The starting design was a 122-residue nanobody modelled against the bacterial flavin prenyltransferase UbiX. Its CDR2 lay along a loop near the target's C-terminus, while CDR1 and CDR3 reached both that loop and the neighbouring helices. All structures and outcomes here were computed, and none was measured in an experiment.

Target sequence: MKRFVLAITGASGVVYGKRLFDCLKSQAEIHVVISERGAELLKIELGLKTSYFKGNNVVLHKTSKINTSIASGSFRLDGMVIVPASMGTIGRISAGVSGNLIERVADVMLKEKRKLIVVPREAPFSTIHLKNLLSLDQAGALILPASPGFYQGQNSVESLVDFVVARIMDQLGVDQDLMPPYEA

Starting nanobody: QVQLQESGGGSVQPGGSLTLSCAASGYTFSLVTMGWFRQAPGKENEGVAAIRRYSLKTTYADSVKGRFTISRDNAKDTVYLRMNSLKPEDTAIYYCASSKYIAGLGDEYDYWGQGTQVTVSS

Co-folded model of the target and the binder:
């Protein structure tokens, strides 16, 4: 069974994180870490408490507790997704700051050359934002913006969310059926 | 809110055929996999067949392979279970279920119908 870390941080679009969790929980061991601002957005945007993130193969971690198993390079993780990734979180990771569990796990993924997917949701980007995103890309992270496509009949909020979530699942190497197959 | 309504149950003789239908309504976000389950008297709930929304990949319980066919019409939000060569062992209440994600026959499903009775006897 694959092991993933799912981090939800303080950018609009926590629905992407919630939908990814719902799609992964039946096929993976999920370690969920939610920042304080991410928890606020779950309440504001979705009406959800952090206790939503539960299940047989689900562990919910506190961001302040960095001495957990997922913070160790010896604990095997098949991937980490920061969705949505706030530009502040991206900036701290790109600068090598490990002040909380999300930043610490991301640092471990980069140094161990493991899969790290970062899903920014921001418009417009500043030059500082772009430099930080480039730095993470050069360090081996996959930058996967929350920029849904419309070319496969996406005509609802739900289908646009699923466009992005399907892309994340594809990059994690897990099975997904959220997007129609492309046919010539 | 997702709602599932089964129809097409009834009584047939061994060797007979029935087709079950399940109409789904609600948000499309919650309809990734559709499945048929059954519960015979005194037995636990058993997965029968499942079909994915877009790829249309199907899964069957070993006990029904070659006899049952699951299909779906996404334009009508309806799934079907065509049951051929019915045996007395197929007697059960049949339930339609849907999942918001990819789900196999042994996984949890999020939404359930009320069930339809299938009886196979002489």
């Amino acid at each position: 069974m694959k092991r993933f870390v799912l981090a939800i941080t303080g950018a609009s679009g926590v629905v992407y994180g919630k939908r990814l969790f719902d799609c992964l929980k039946s096929q993976a061991e999920i370690h969920v870490v939610i920042s304080e601002r991410g928890a606020e957005l779950l309440k504001i945007e979705l009406g959800l408490k952090t206790s939503y993130f539960k299940g047989n193969n689900v562990v919910l971690h506190k961001t302040s507790k960095i001495n957990t198993s997922i913070a160790s390079g010896s604990f095997r993780l098949d991937g980490m997704v920061i969705v949505p990734a706030s530009m502040g979180t991206i900036g701290r990771i790109s600068a090598g700051v490990s002040g909380n569990l999300i930043e610490r796990v991301a640092d471990v993924m980069l140094k161990e050359k493991r899969k790290l997917i970062v899903v920014p949701r921001e418009a417009p980007f500043s030059t500082i934002h772009l430099k930080n995103l480039l730095s993470l890309d050069q360090a081996g992270a996959l930058i996967l913006p929350a920029s849904p496509g419309f070319y496969q009949g996406q005509n609802s909020v739900e289908s646009l969310v699923d466009f992005v979530v399907a892309r994340i699942m594809d990059q994690l190497g897990v099975d997904q059926d959220l997007m129609p197959p492309y046919e010539a | 809110q997702v709602q599932l309504q089964e129809s097409g149950g009834g009584s047939v003789q061994p060797g007979g055929s029935l087709t079950l239908s399940c109409a789904a309504s609600g948000y499309t976000f919650s309809l990734v996999t559709m499945g048929w389950f059954r519960q015979a008297p005194g037995k636990e709930n058993e997965g029968v067949a499942a079909i994915r929304r877009y790829s249309l990949k199907t899964t069957y319980a070993d006990s029904v392979k070659g006899r049952f066919t699951i299909s779906r019409d996404n334009a009508k939000d309806t799934v079907y279970l065509r049951m051929n060569s019915l045996k007395p062992e197929d007697t059960a209440i049949y339930y339609c279920a849907s999942s918001k994600y990819i789900a196999g026959l042994g996984d949890e499903y999020d939404y359930w119908g009320q069930g339809t009775q299938v009886t196979v006897s002489s």

Numbering runs sequentially along each chain, not by an antibody scheme. Every swap was in the binder, and each variant was compared with the parent, the best design up to that point.

The first swap, I102V, shortened a CDR3 side chain that rested against the target's D175, Q176 and D177. Predicted binding suffered badly. The variant could not be placed with confidence, so in this background the extra carbon may have helped seat CDR3 on the loop.

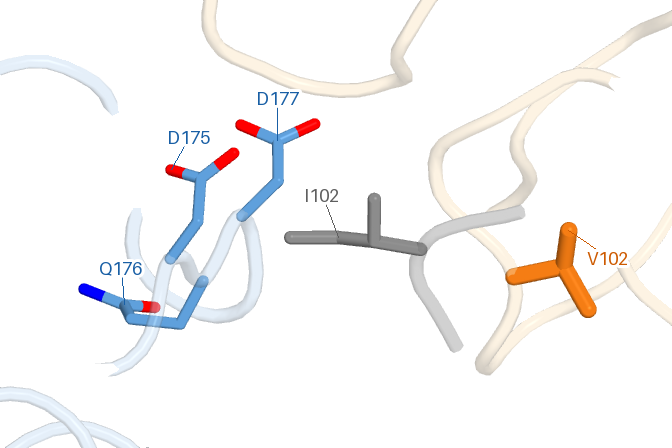
I102V beside target D175, Q176 and D177, with the old side chain gray, the new one orange and target residues blue. Throughout, dashed lines are the polar contacts of just the one model drawn; a bond that most other predictions lack is treated as absent in the text.

S55Y replaced a CDR2 serine that hydrogen-bonded to the target's D177 through both backbone and side chain. Predicted affinity was lower than the parent's. No reliable pose emerged; a tyrosine probably could not put its hydroxyl where the short serine did.

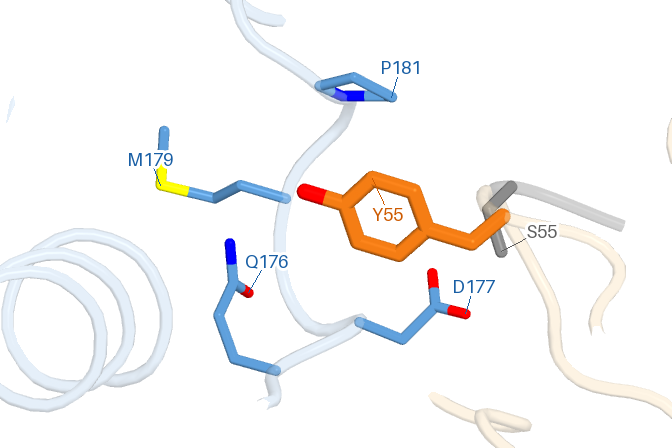
S55Y with target Q176, D177, M179 and P181.

F29L, R52K and S55T came together. F29 had touched the target's R19, E158 and D162, R52 had formed a salt bridge with D175, and S55 had held D177. The combination appeared severely detrimental to modelled binding. Each swap was conservative, but they altered several contacts at once and left no dependable pose.

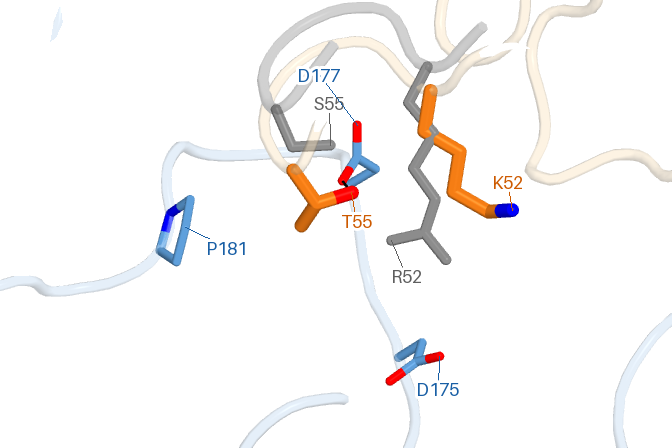
S55T and R52K near target D175, D177 and P181.

R52N, S55T and I102Y changed three residues that met the target's D175–D177 stretch. Introducing them lowered predicted binding sharply, and the binder's position became uncertain. Asparagine cannot form a salt bridge, though the other two swaps could equally have been responsible.

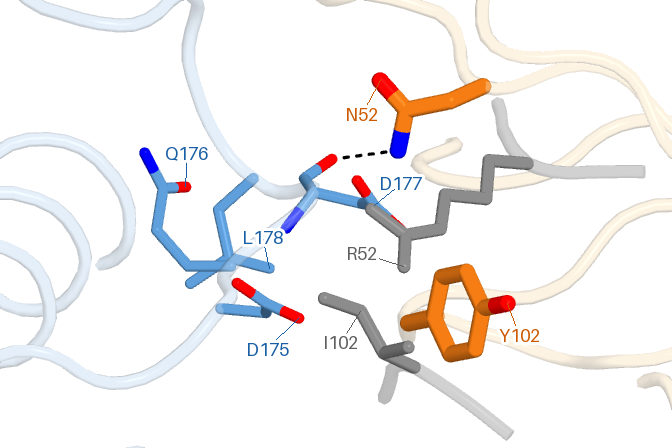
I102Y and R52N beside target D175 through L178.

S55N tried another polar side chain at the serine bonded to target D177. With it, the binder was predicted to bind far less tightly, and no trustworthy complex formed. Taken with the tyrosine, this suggested that hydrogen-bonding ability was insufficient without serine's size and geometry.

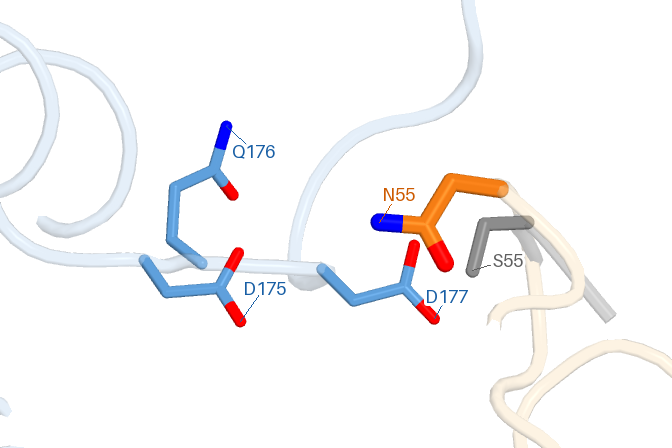
S55N beside target D175, Q176 and D177.

V32I enlarged a CDR1 residue touching target D177, S55T branched the serine bonded to it, and D107G removed a CDR3 charge with no lasting target contact. Put simply, the binder was expected to stick much less tightly. Crowding around D177 was plausible, but without a settled pose it remained a guess.

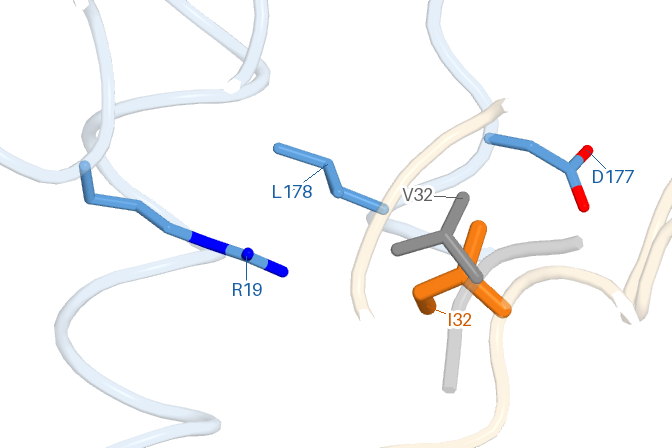
V32I with target R19, D177 and L178.

F29L, R52Y and R53K altered the phenylalanine on the target's helices, the salt bridge to D175, and an arginine whose backbone bonded to D177. Predicted binding suffered heavily. No convincing placement survived, and the three effects could not be separated.

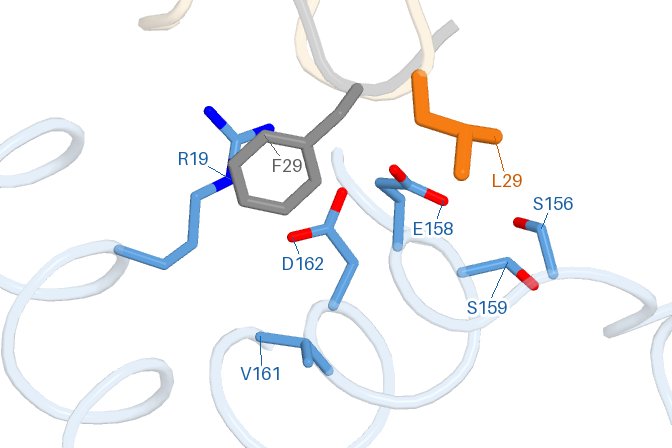
F29L near target R19, E158 and D162, with the variant laid onto the earlier design's pose.

Y27N, K100R and I102V were then combined. Y27 had only grazed the target's E158, K100 had made a backbone hydrogen bond to R19, and I102 had lain along D175–D177. Predicted affinity was higher than the parent's, and all three swaps were carried forward.

R100 kept the backbone bond and added a salt bridge to target D22 and a hydrogen bond to target Y52, despite the like charges of K18 and K25 nearby. V102 touched Q176 and D177, and N27 still grazed E158. Elsewhere, binder V32 gained contact with L178 and binder Y101 let go of D22. The arginine's new bonds offered a tempting explanation, but no variant isolated that swap. Evidently the cost of I102V depended on its background.

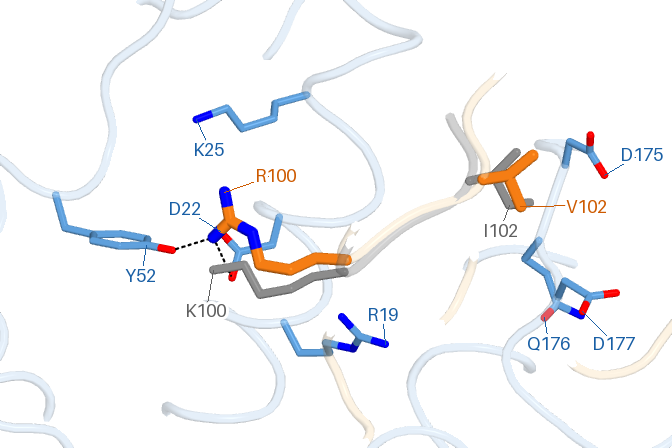
K100R and I102V with target R19, D22, K25, Y52 and D175 through D177.

V102G removed the side chain that now touched target Q176 and D177. It appeared detrimental to predicted binding. The glycine made no steady contact, suggesting that this position needed some nonpolar bulk against the loop.

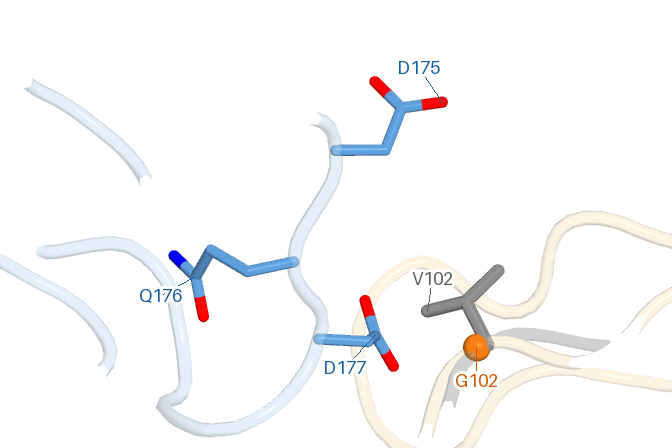
V102G beside target D175, Q176 and D177.

R52P, Y54F and Y101E changed the salt bridge to target D175, a tyrosine spread across D177–P180, and a tyrosine against C23 and S26. Introducing them greatly lowered predicted binding and left the pose unresolved. Proline could have both removed the charge pair and distorted CDR2, though it was not tested alone.

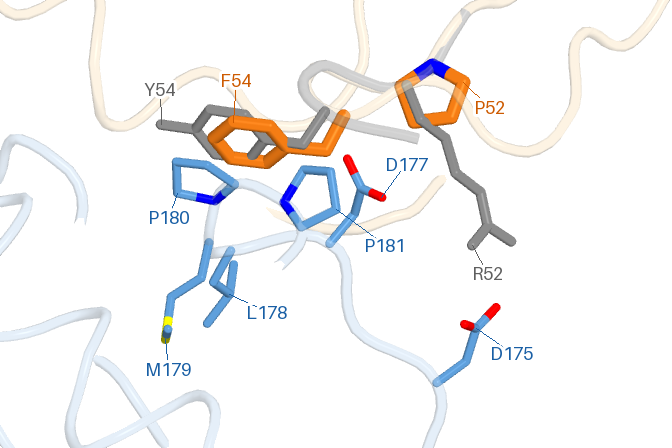
Y54F and R52P along target D175 and D177 through P181, with the variant laid onto the earlier design's pose.

N27Y and R100K restored two starting residues, accompanied by E108D. N27 had skimmed target E158, R100 had engaged R19, D22 and Y52, and E108 had no steady partner. With these swaps, the binder appeared in the model to bind far less tightly, with no reliable placement. The sequence was nearly that of the lone I102V variant, hinting that V102 needed support from position 27, position 100 or both.

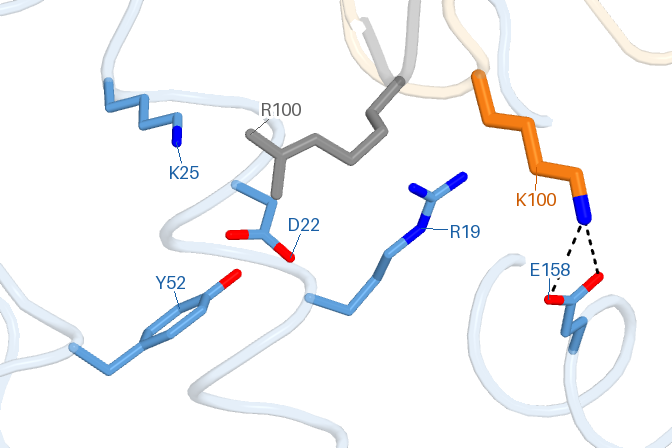
R100K with target R19, D22, K25, Y52 and E158.

V32Y, S55N and Y101F altered residues touching the target's L178, D177, and C23 and S26, respectively. Put simply, the binder was predicted to stick far less tightly. The pose was again uncertain. S55N had already been costly alone, so little could be inferred about the other two.

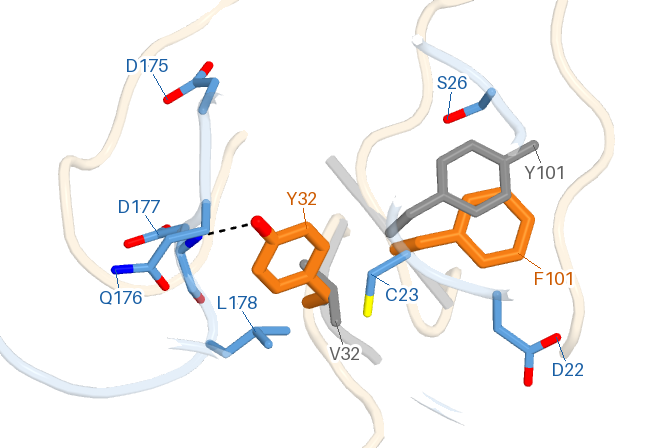
V32Y and Y101F near target D22, C23, S26 and D175 through L178.

Y54T replaced the CDR2 ring that covered target D177, L178, M179 and P180, at a position whose backbone also bonded to D177. Predicted binding suffered greatly, and no confident model of the complex resulted. Threonine was probably too small to cover this largely nonpolar stretch.

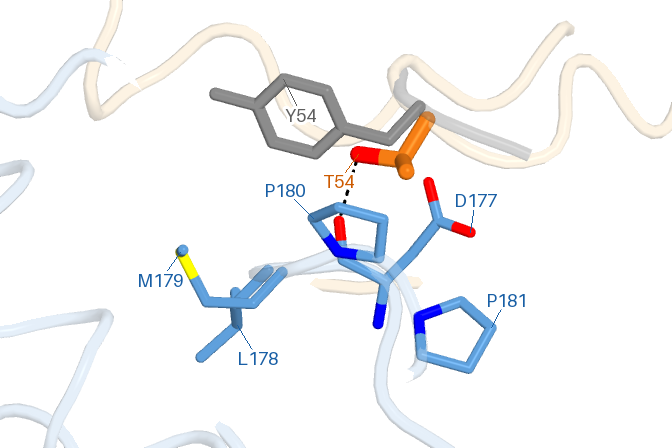
Y54T beside target D177 through P181.

R100D reversed the charge of the residue bonded to target R19, D22 and Y52. Predicted affinity was similar to that of the parent, which was retained. The aspartate lost those bonds but still touched D22, now like charge against like, while binder Y101 gained contact with target Q27. The salt bridge thus seemed dispensable. Relief of repulsion from target K18 and K25 may have compensated, but the contacts did not settle it.

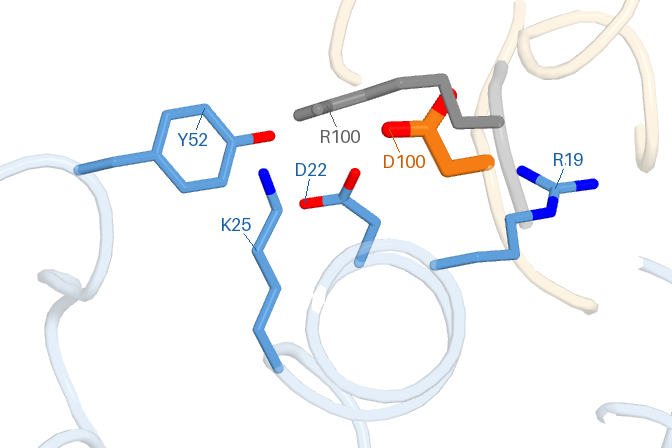
R100D with target R19, D22, K25 and Y52.

T28S, R53Y and Y101M changed a residue brushing target E158, the arginine bonded through its backbone to D177, and the ring against C23 and S26. Together they appeared strongly detrimental to predicted binding. There was no dependable pose from which to assign a cause.

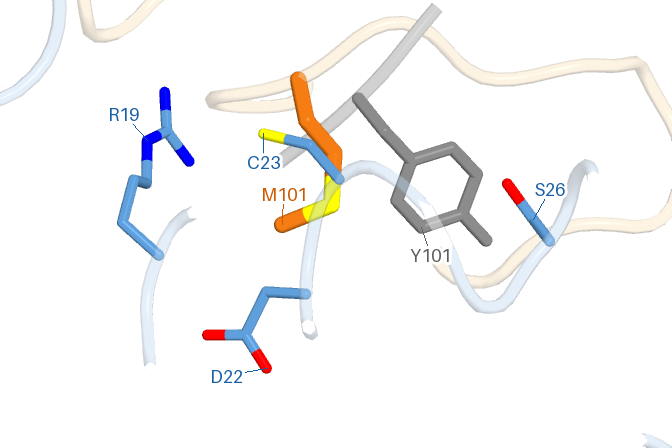
Y101M near target R19, D22, C23 and S26.

R52H, R53K and Y54K rewrote three consecutive CDR2 residues that held the target's D175 and D177–P180. Introducing them lowered predicted binding steeply and left the binder without a clear position. Losing both the arginine at D175 and the aromatic cover over the loop was a likely reason.

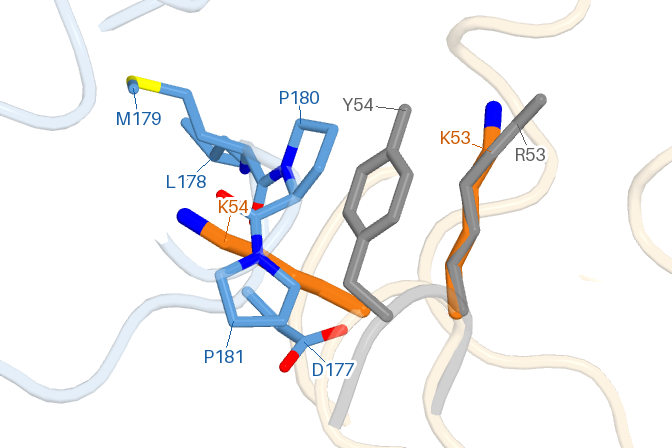
Y54K and R53K along target D177 through P181, with the variant laid onto the earlier design's pose.

Y101G removed the CDR3 ring that lay against target C23 and S26. With it, the binder was predicted to bind far more tightly, and this variant became the parent. The glycine only skimmed D22, C23 and S26, but CDR1 changed its contacts. Binder F29 left R19 and V161 and gained S159, while binder S30 took over the backbone bond to R19, and R53 came near that same positive residue.

Shedding the ring, or gaining backbone freedom, may have let the loops settle better. The glutamate, phenylalanine and methionine tried here had all come with other swaps, so they could not distinguish these explanations.

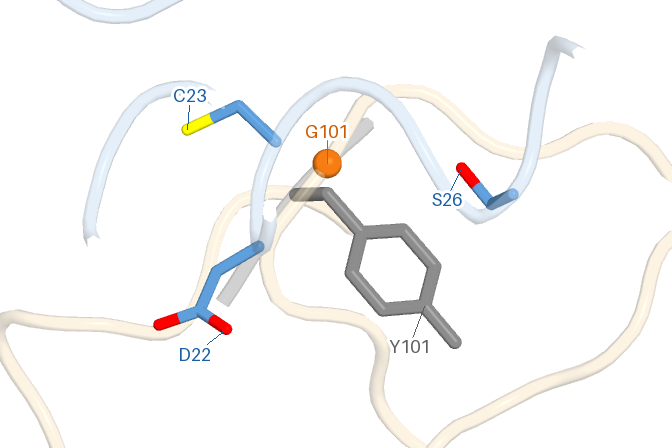
Y101G beside target D22, C23 and S26.

The best design overall carried Y27N, K100R, Y101G and I102V. It was predicted to bind far better than the start, with a confidently modelled interface.

Final nanobody: QVQLQESGGGSVQPGGSLTLSCAASGNTFSLVTMGWFRQAPGKENEGVAAIRRYSLKTTYADSVKGRFTISRDNAKDTVYLRMNSLKPEDTAIYYCASSRGVAGLGDEYDYWGQGTQVTVSS

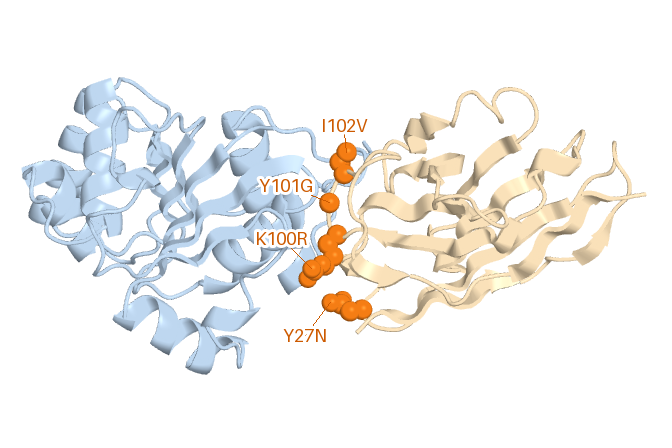
The whole final complex, with the target pale blue, the binder pale orange and side chains that differ from the start as orange spheres.

Above all, the predictions favored an intact CDR2 against the target's D175–P181 loop. Binder R52 paired with D175, the backbones of R53, Y54 and S55 bonded to D177, and V32 touched it too. Single swaps supported a large ring at 54 and a small serine at 55, whereas R52, R53 and V32 were only changed in combinations. On the helices, binder F29 rested against E158 and S159, and the S30 backbone held R19; F29 was likewise never changed alone.

In CDR3, the predictions favored glycine at 101 and a modest aliphatic side chain at 102, with valine faring well only alongside the swaps at 27 and 100. In the final model, V102 touched target D175 and Q176 and bonded through its backbone to S26, while binder E108 bonded to target N56. Position 100 accepted either arginine or aspartate when tested. The changes to avoid were enlarging S55, shrinking Y54, stripping the side chain from 102, and rewriting several CDR2 contacts at once.